# Designing a minibinder against ribonuclease P protein

Target, the ribonuclease P protein component of a Clostridiales bacterium: MKKTVSLCDNRRFLILYRKGRKTAASSFVLYIKPNGLSVNRLGITVGKKAVGNAVKRNRAKRVIREAYRLCEPHIKTGYDFVIASRGKTPYMKSFFVRDELSAAFEKEKIFLNS

Starting binder, 64 residues: HHYSEKEKNEILNKYIKIAKEAVKAGFSKEELDELGEEFFQFFNKNGFTKDEMHDVFEILFAGQ

The two are predicted to dock like this:
């Protein structure tokens, strides 16, 4: 069951940079903010300064999206996320990025309790 | 087309420089928020993508 929709609103995107909690990993920076909804919203960015090649930027987005998909069953709902790629992400495997994303979610207390 | 890719890159480089200078000059959170809103209105009106805006906003709000 899918519990995440796309973060499409550009103003909500700005608000995450201004007011969201952030945590950095080697492959990304994660921005988090509660949204008051029953679903999560996910935005994935790949800055042009970090990754200048469009093919590589698309690769980075696919890697991050797959990593998030693997984490999604185990995380809470009600959050907006922005995951911003770093320069090496296009060259990384999704399981490595998933492991870092899982650690970030645990640090930020996003995982469902068991 | 409103701006070419070359023109967008030149514009983004200018906004990046402004963001760096504001942070270095010790702008308050309120001042940085005001700059962020001005930059957002320009970028949104002129069809810049979230990837393009990221390069500026990451710098402007790095000290959160």

The target's site combined a helical face (Asn10, Arg11, Phe13, Leu14, Tyr17, Arg18), a loop from Val46 to Lys49, and nearby Lys22, Thr45 and Lys61. Every structure and outcome here was computed, and no binding was measured.

Each step modified the working design, meaning the best so far. All replacements were in the binder.

## 1. Positions 5, 55, 58 and 61

Aspartate went in place of Glu5 and Glu58, isoleucine in place of Asp55, and serine in place of Phe61. Relative to the starting design, predicted binding was far worse.

No reliable complex emerged, so only the old contacts were informative. On helix 3, Asp55 had hydrogen-bonded to the backbone of target Lys48 and Lys49, and Phe61 had covered target Leu14, Tyr17 and Arg18. Isoleucine cannot make those bonds, and serine offers little packing surface.

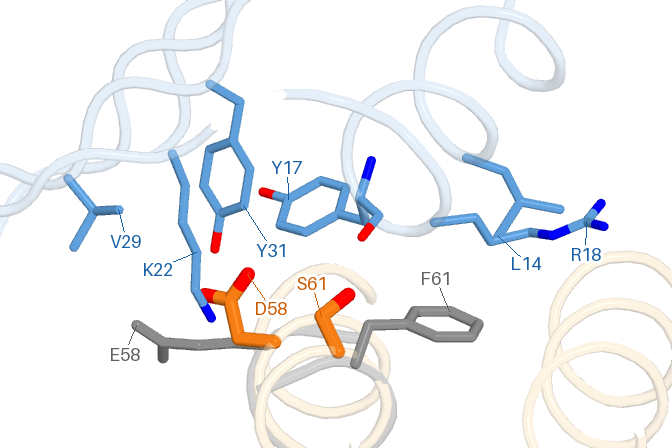
Ser61 and Asp58 overlaid on the earlier pose near target Leu14, Tyr17 and Arg18, with old side chains gray, new ones orange and target residues blue. These views use one predicted model apiece and draw its polar contacts as dashes; the text goes by what most predictions agree on, which may be fewer bonds.

## 2. Positions 5, 40, 58 and 63

Threonine in place of Glu5, tyrosine in place of Phe40, arginine in place of Glu58 and proline in place of Gly63 were expected to weaken binding greatly.

The model could not place this variant confidently. Glu5, on helix 1, had paired with target Lys48, and Phe40, on helix 2, had rested against target Asn10, Arg11 and Leu14. Trading acids for threonine and arginine may have suited this basic site poorly.

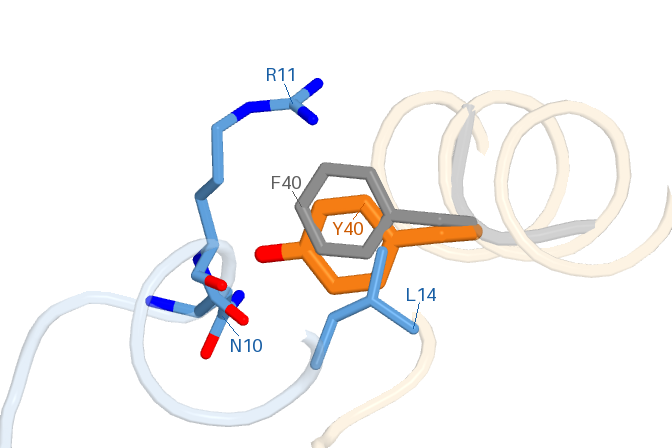
Tyr40 overlaid on the earlier pose beside target Asn10, Arg11 and Leu14.

## 3. Positions 5, 57 and 58

According to the prediction, tyrosine in place of Glu5, glutamate in place of Phe57 and phenylalanine in place of Glu58 made the binder much worse at holding the target.

The docking was again uncertain. Phe57, on helix 3, had lain against target Phe13, Leu14 and Tyr17, a hydrophobic patch where burying a carboxylate would probably be costly.

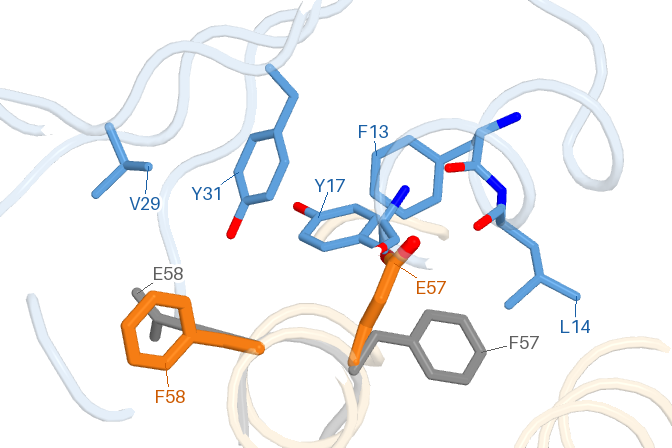
Glu57 and Phe58 overlaid on the earlier pose near target Phe13, Leu14 and Tyr17.

## 4. Positions 29, 51 and 64

With serine in place of Lys29 and glutamate in place of Asp51 and Gln64, modelled binding was far worse than the working design's.

No dependable pose was found. Lys29 and Gln64 had only grazed the target, whereas Asp51, on helix 3, had bonded to the backbone of target Val46 and paired with target Lys61. That made the longer acid a suspect, though an unproven one.

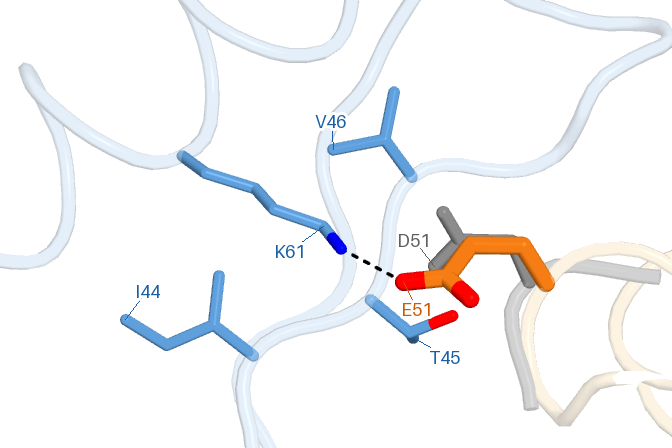
Glu51 in place of Asp51 near target Thr45, Val46 and Lys61.

## 5. Positions 15 and 16

The model suggested that histidine in place of Tyr15 and glutamate in place of Ile16, both on helix 1, weakened binding.

Position 15 had no stable target contact either way. Glu16 still lay against target Lys49 and added a salt bridge, but binder Asn9 and Asp55 lost their hydrogen bonds to target Lys48. Those losses may have outweighed the new charge pair.

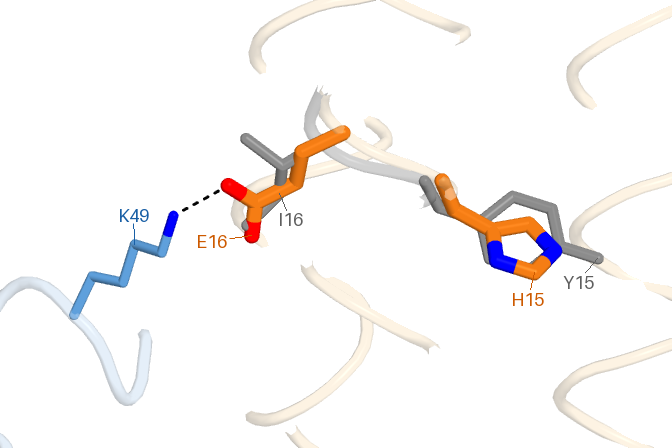
Glu16 and His15, shown with target Lys49.

## 6. Positions 29, 37, 51 and 54

Leucine in place of Lys29, proline in place of Glu37, threonine in place of Asp51 and tryptophan in place of His54 gave a much poorer predicted grip.

The complex could not be modelled with confidence. Glu37 and Asp51 had formed salt bridges with target Arg11 and Lys61, and His54 had hydrogen-bonded to target Tyr17. Both charges were gone, proline may have disrupted helix 2, and tryptophan may have been too bulky.

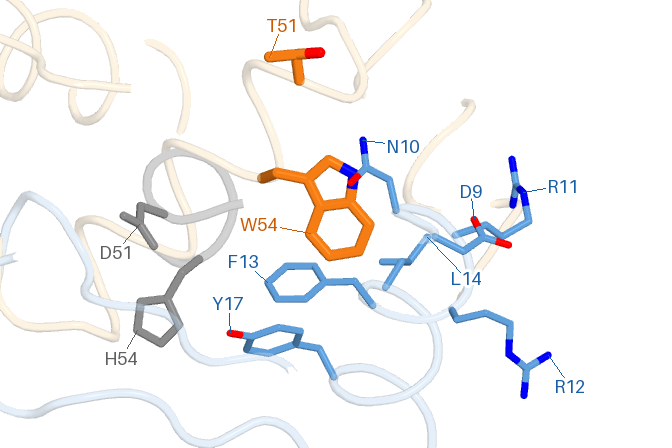
Trp54 and Thr51 overlaid on the earlier pose, with target Asn10, Phe13, Leu14 and Tyr17.

## 7. Positions 9, 24, 49 and 58

This step put aspartate in place of Asn9, alanine in place of Lys24 and Glu58, and serine in place of Thr49. Relative to the working design, predicted binding was better.

On helix 1, position 9 exchanged a hydrogen bond to target Lys48 for a salt bridge, a plausible source of the gain. Ala58, like the glutamate, only brushed target Tyr17 and Tyr31, and the other two positions made no lasting contact. All four replacements were carried forward.

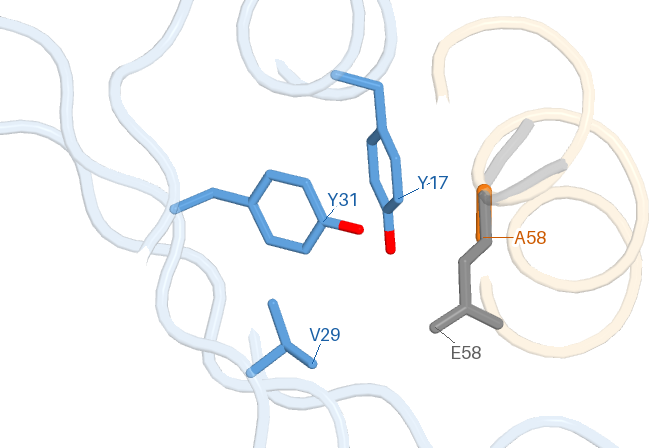
Ala58 in place of Glu58 near target Tyr17, Val29 and Tyr31.

## 8. Positions 38 and 50

Lysine in place of Glu38 and methionine in place of Lys50 were expected to strengthen binding.

Position 38 stayed out of the interface. On helix 3, Met50 gave up the lysine's hydrogen bonds to target Cys8 and Asn10, but extended its packing from target Asn10 and Phe13 to Tyr17. A nonpolar chain probably suited these rings better, although binder Glu52 lost its salt bridge to target Lys48. Both replacements were kept.

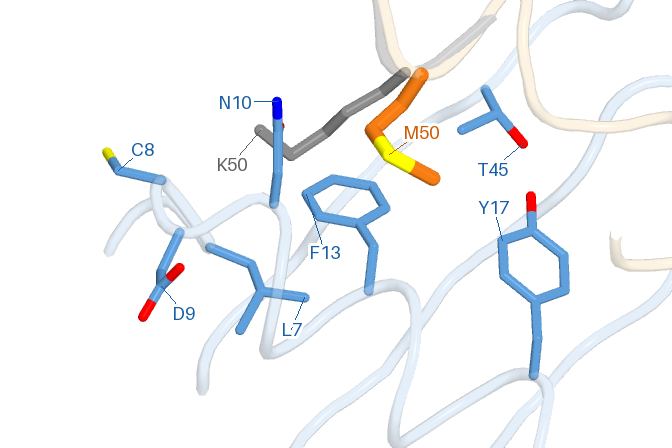
Met50 in place of Lys50 beside target Asn10, Phe13 and Tyr17.

## 9. Positions 33, 53 and 55

According to the prediction, glutamine in place of Asp33 and Asp55, with tyrosine in place of Met53, left the binder far worse at holding the target.

Gln33, on helix 2, still touched target Arg18 but could not form the salt bridge. Gln55 largely let go of target Lys49, and binder Met50 slipped off target Tyr17. A new hydrogen bond from Tyr53 to target Asn10 apparently did not compensate.

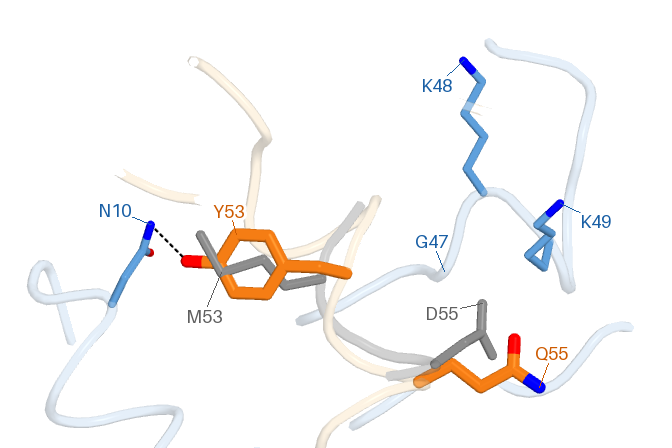
Gln55 and Tyr53 near target Asn10, Lys48 and Lys49.

## 10. Positions 33, 40 and 61

With leucine in place of Asp33, isoleucine in place of Phe40 and arginine in place of Phe61, computed binding fell far below the working design's.

No trustworthy pose remained. Asp33 and Phe61 had both engaged target Arg18, so the replacements removed its acidic partner and may have brought a like charge close. Position 40 also lost its ring.

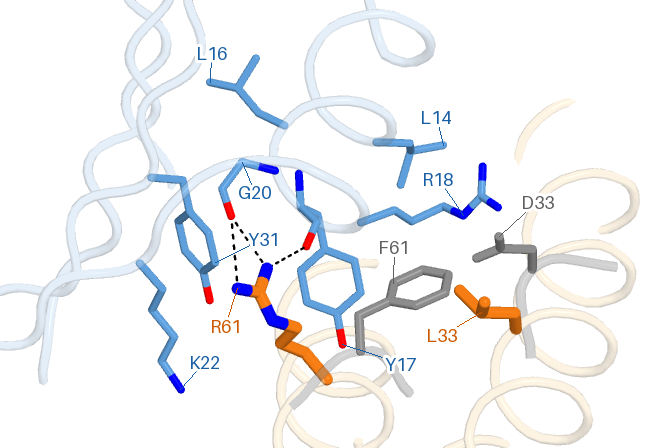
Arg61 and Leu33 near target Leu14, Tyr17 and Arg18.

## 11. Positions 16 and 41

The model suggested that glutamate in place of Ile16 and asparagine in place of Gln41 left binding about unchanged.

Glu16 again paired with target Lys49, and Asn41, on helix 2, turned a glancing contact with target Arg11 into a hydrogen bond. Exposed polar contacts compete with water, which may explain the lack of gain. Neither replacement was kept.

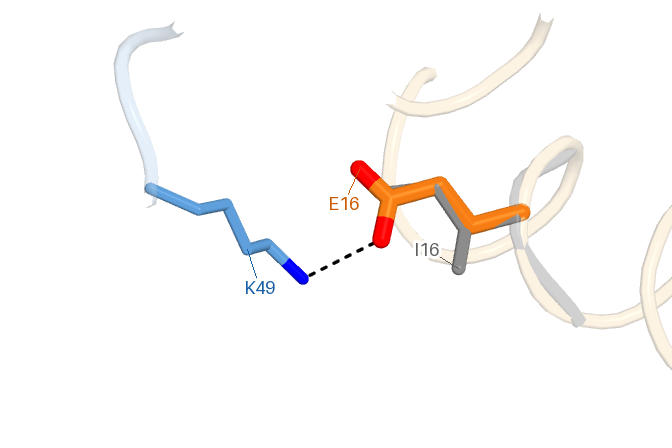
Glu16 in place of Ile16 beside target Lys49.

## 12. Positions 31, 50 and 56

Glutamine in place of Glu31, phenylalanine in place of Met50 and isoleucine in place of Val56 improved the binder's predicted hold.

Phe50 kept the methionine's contacts and also reached target Leu14, plausibly filling the hydrophobic patch more completely. Binder Glu52 regained its salt bridge to target Lys48, and His54 packed against target Thr45. Positions 31 and 56 made no persistent target contact, though indirect effects were possible. All three replacements joined the working design.

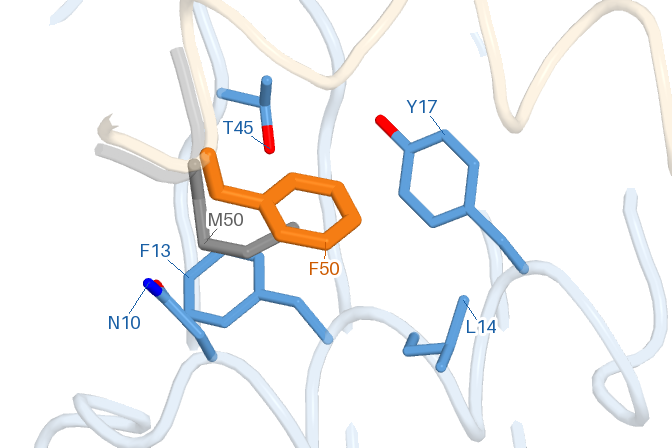
Phe50 in place of Met50 among target Asn10, Phe13, Leu14 and Tyr17.

## 13. Positions 50 and 51

Relative to the working design, glutamine in place of Phe50 and leucine in place of Asp51 made predicted binding far worse.

Gln50 hydrogen-bonded to target Tyr17 but retained packing only against Phe13. Leu51 still touched target Val46, yet lost both the bond to its backbone and the salt bridge to target Lys61. Each position seemed to have received the chemistry its neighbor needed.

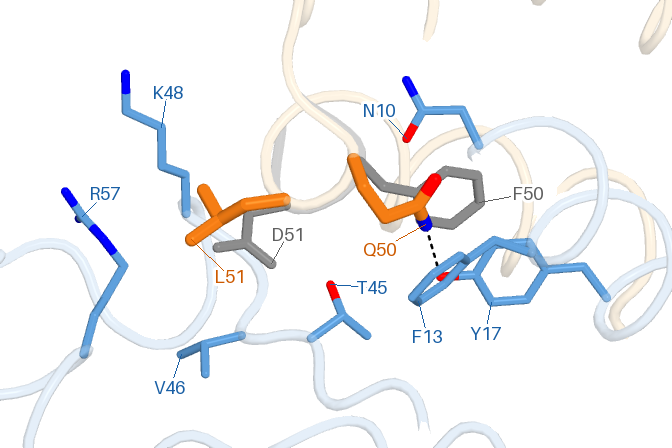
Gln50 and Leu51 near target Phe13, Tyr17 and Val46.

## 14. Positions 40 and 61

Arginine in place of Phe40 and leucine in place of Phe61 were expected to weaken binding sharply.

Arg40 covered the same residues but set a positive charge beside target Arg11, which lost its salt bridge to binder Glu37. Repulsion was a likely contributor. Leu61 still packed against target Tyr17 and Arg18, without the backbone hydrogen bond to target Lys22. Binder Asn13 and Ile16 also released target Lys49.

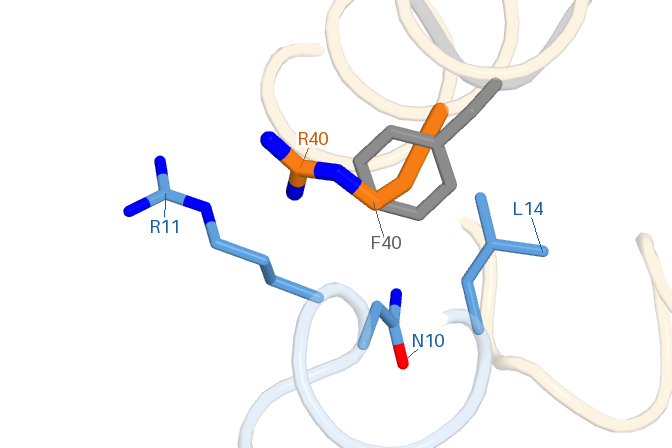
Arg40 in place of Phe40 beside target Asn10, Arg11 and Leu14.

## 15. Positions 57 and 58

According to the prediction, serine in place of Phe57 and glutamate in place of Ala58 made the binder worse at holding the target.

Ser57 touched target Tyr17 but no longer reached Leu14, while the restored Glu58 remained peripheral. As in step 3, removing this ring probably cost hydrophobic packing.

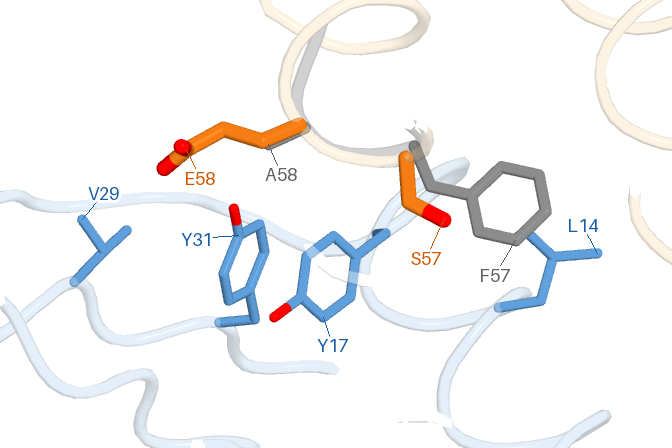
Ser57 and Glu58 near target Leu14, Tyr17, Val29 and Tyr31.

## 16. Positions 51 and 52

With glutamate in place of Asp51 and glutamine in place of Glu52, modelled binding was worse than the working design's.

Glu51 preserved the aspartate's contacts and added packing against target Thr45, so its contacts did not explain the decline. Gln52 lost hold of target Lys48, and binder Glu5 lost its salt bridge to the same lysine, which may have contributed.

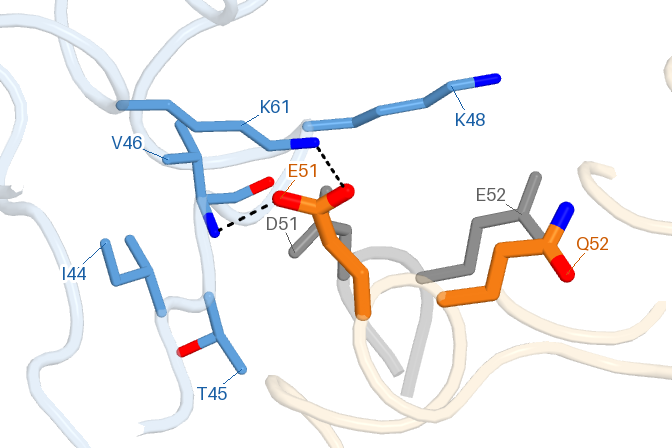
Glu51 and Gln52 near target Val46, Lys48 and Lys61.

## 17. Positions 16, 52 and 55

The model suggested that tyrosine in place of Ile16, alanine in place of Glu52 and serine in place of Asp55 left binding about the same.

Tyr16 and Ser55 both maintained packing against target Lys49. Ala52 gave up the salt bridge to target Lys48, and binder Asn13 lost its bond to target Lys49, but binder Asp51 gained a backbone hydrogen bond with target Lys48. The acids at 52 and 55 therefore seemed dispensable in this combination, which was not kept.

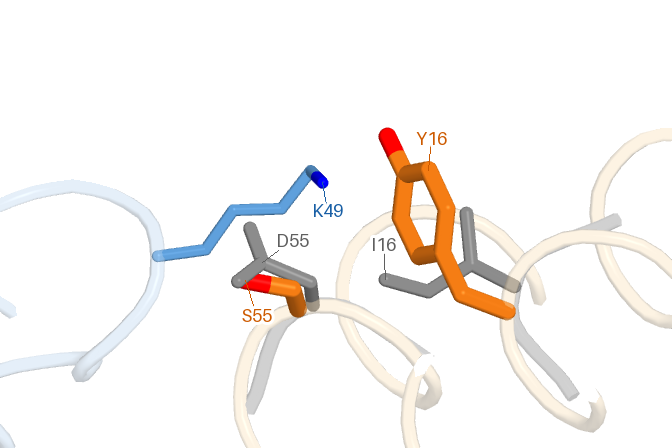
Ser55 and Tyr16 beside target Lys49.

## The resulting design

The best design came from step 12 and also carried the replacements of steps 7 and 8: HHYSEKEKDEILNKYIKIAKEAVAAGFSKEQLDELGEKFFQFFNKNGFSFDEMHDIFAILFAGQ

Its interface was modelled with confidence, and its predicted binding was far better than the starting binder's.

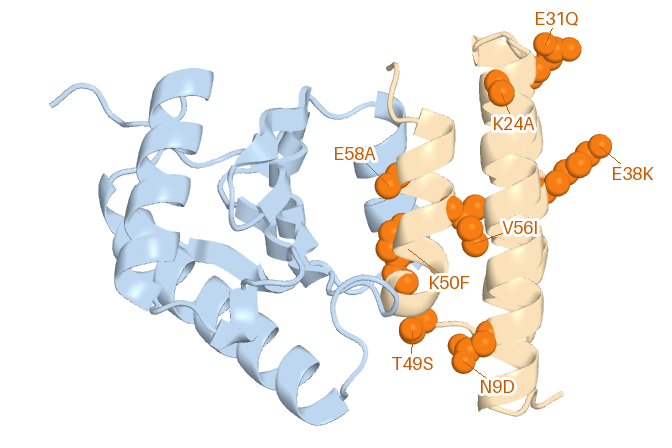
The final complex, with the target pale blue, the binder pale orange and side chains differing from the start as orange spheres.

## What this target wants

The predictions favored a hydrophobic center ringed by acids, although no replacement was tested alone. Binder phenylalanines at 40, 50, 57 and 61 covered the target helix around Phe13, Leu14 and Tyr17, while His54 hydrogen-bonded to target Tyr17.

Around them, binder Asp33 paired with target Arg18, Glu37 with target Arg11, and Glu5 and Asp9 with target Lys48. Aspartate was favored at binder position 51, where it engaged target Lys61 and the Val46 backbone. Binder positions 16, 52 and 55 tolerated some variation, and alanine sufficed at 58.

The predictions argued against small or polar replacements for the phenylalanines, positive charges near target Arg11 or Arg18, and removing the acids at binder positions 33 and 51.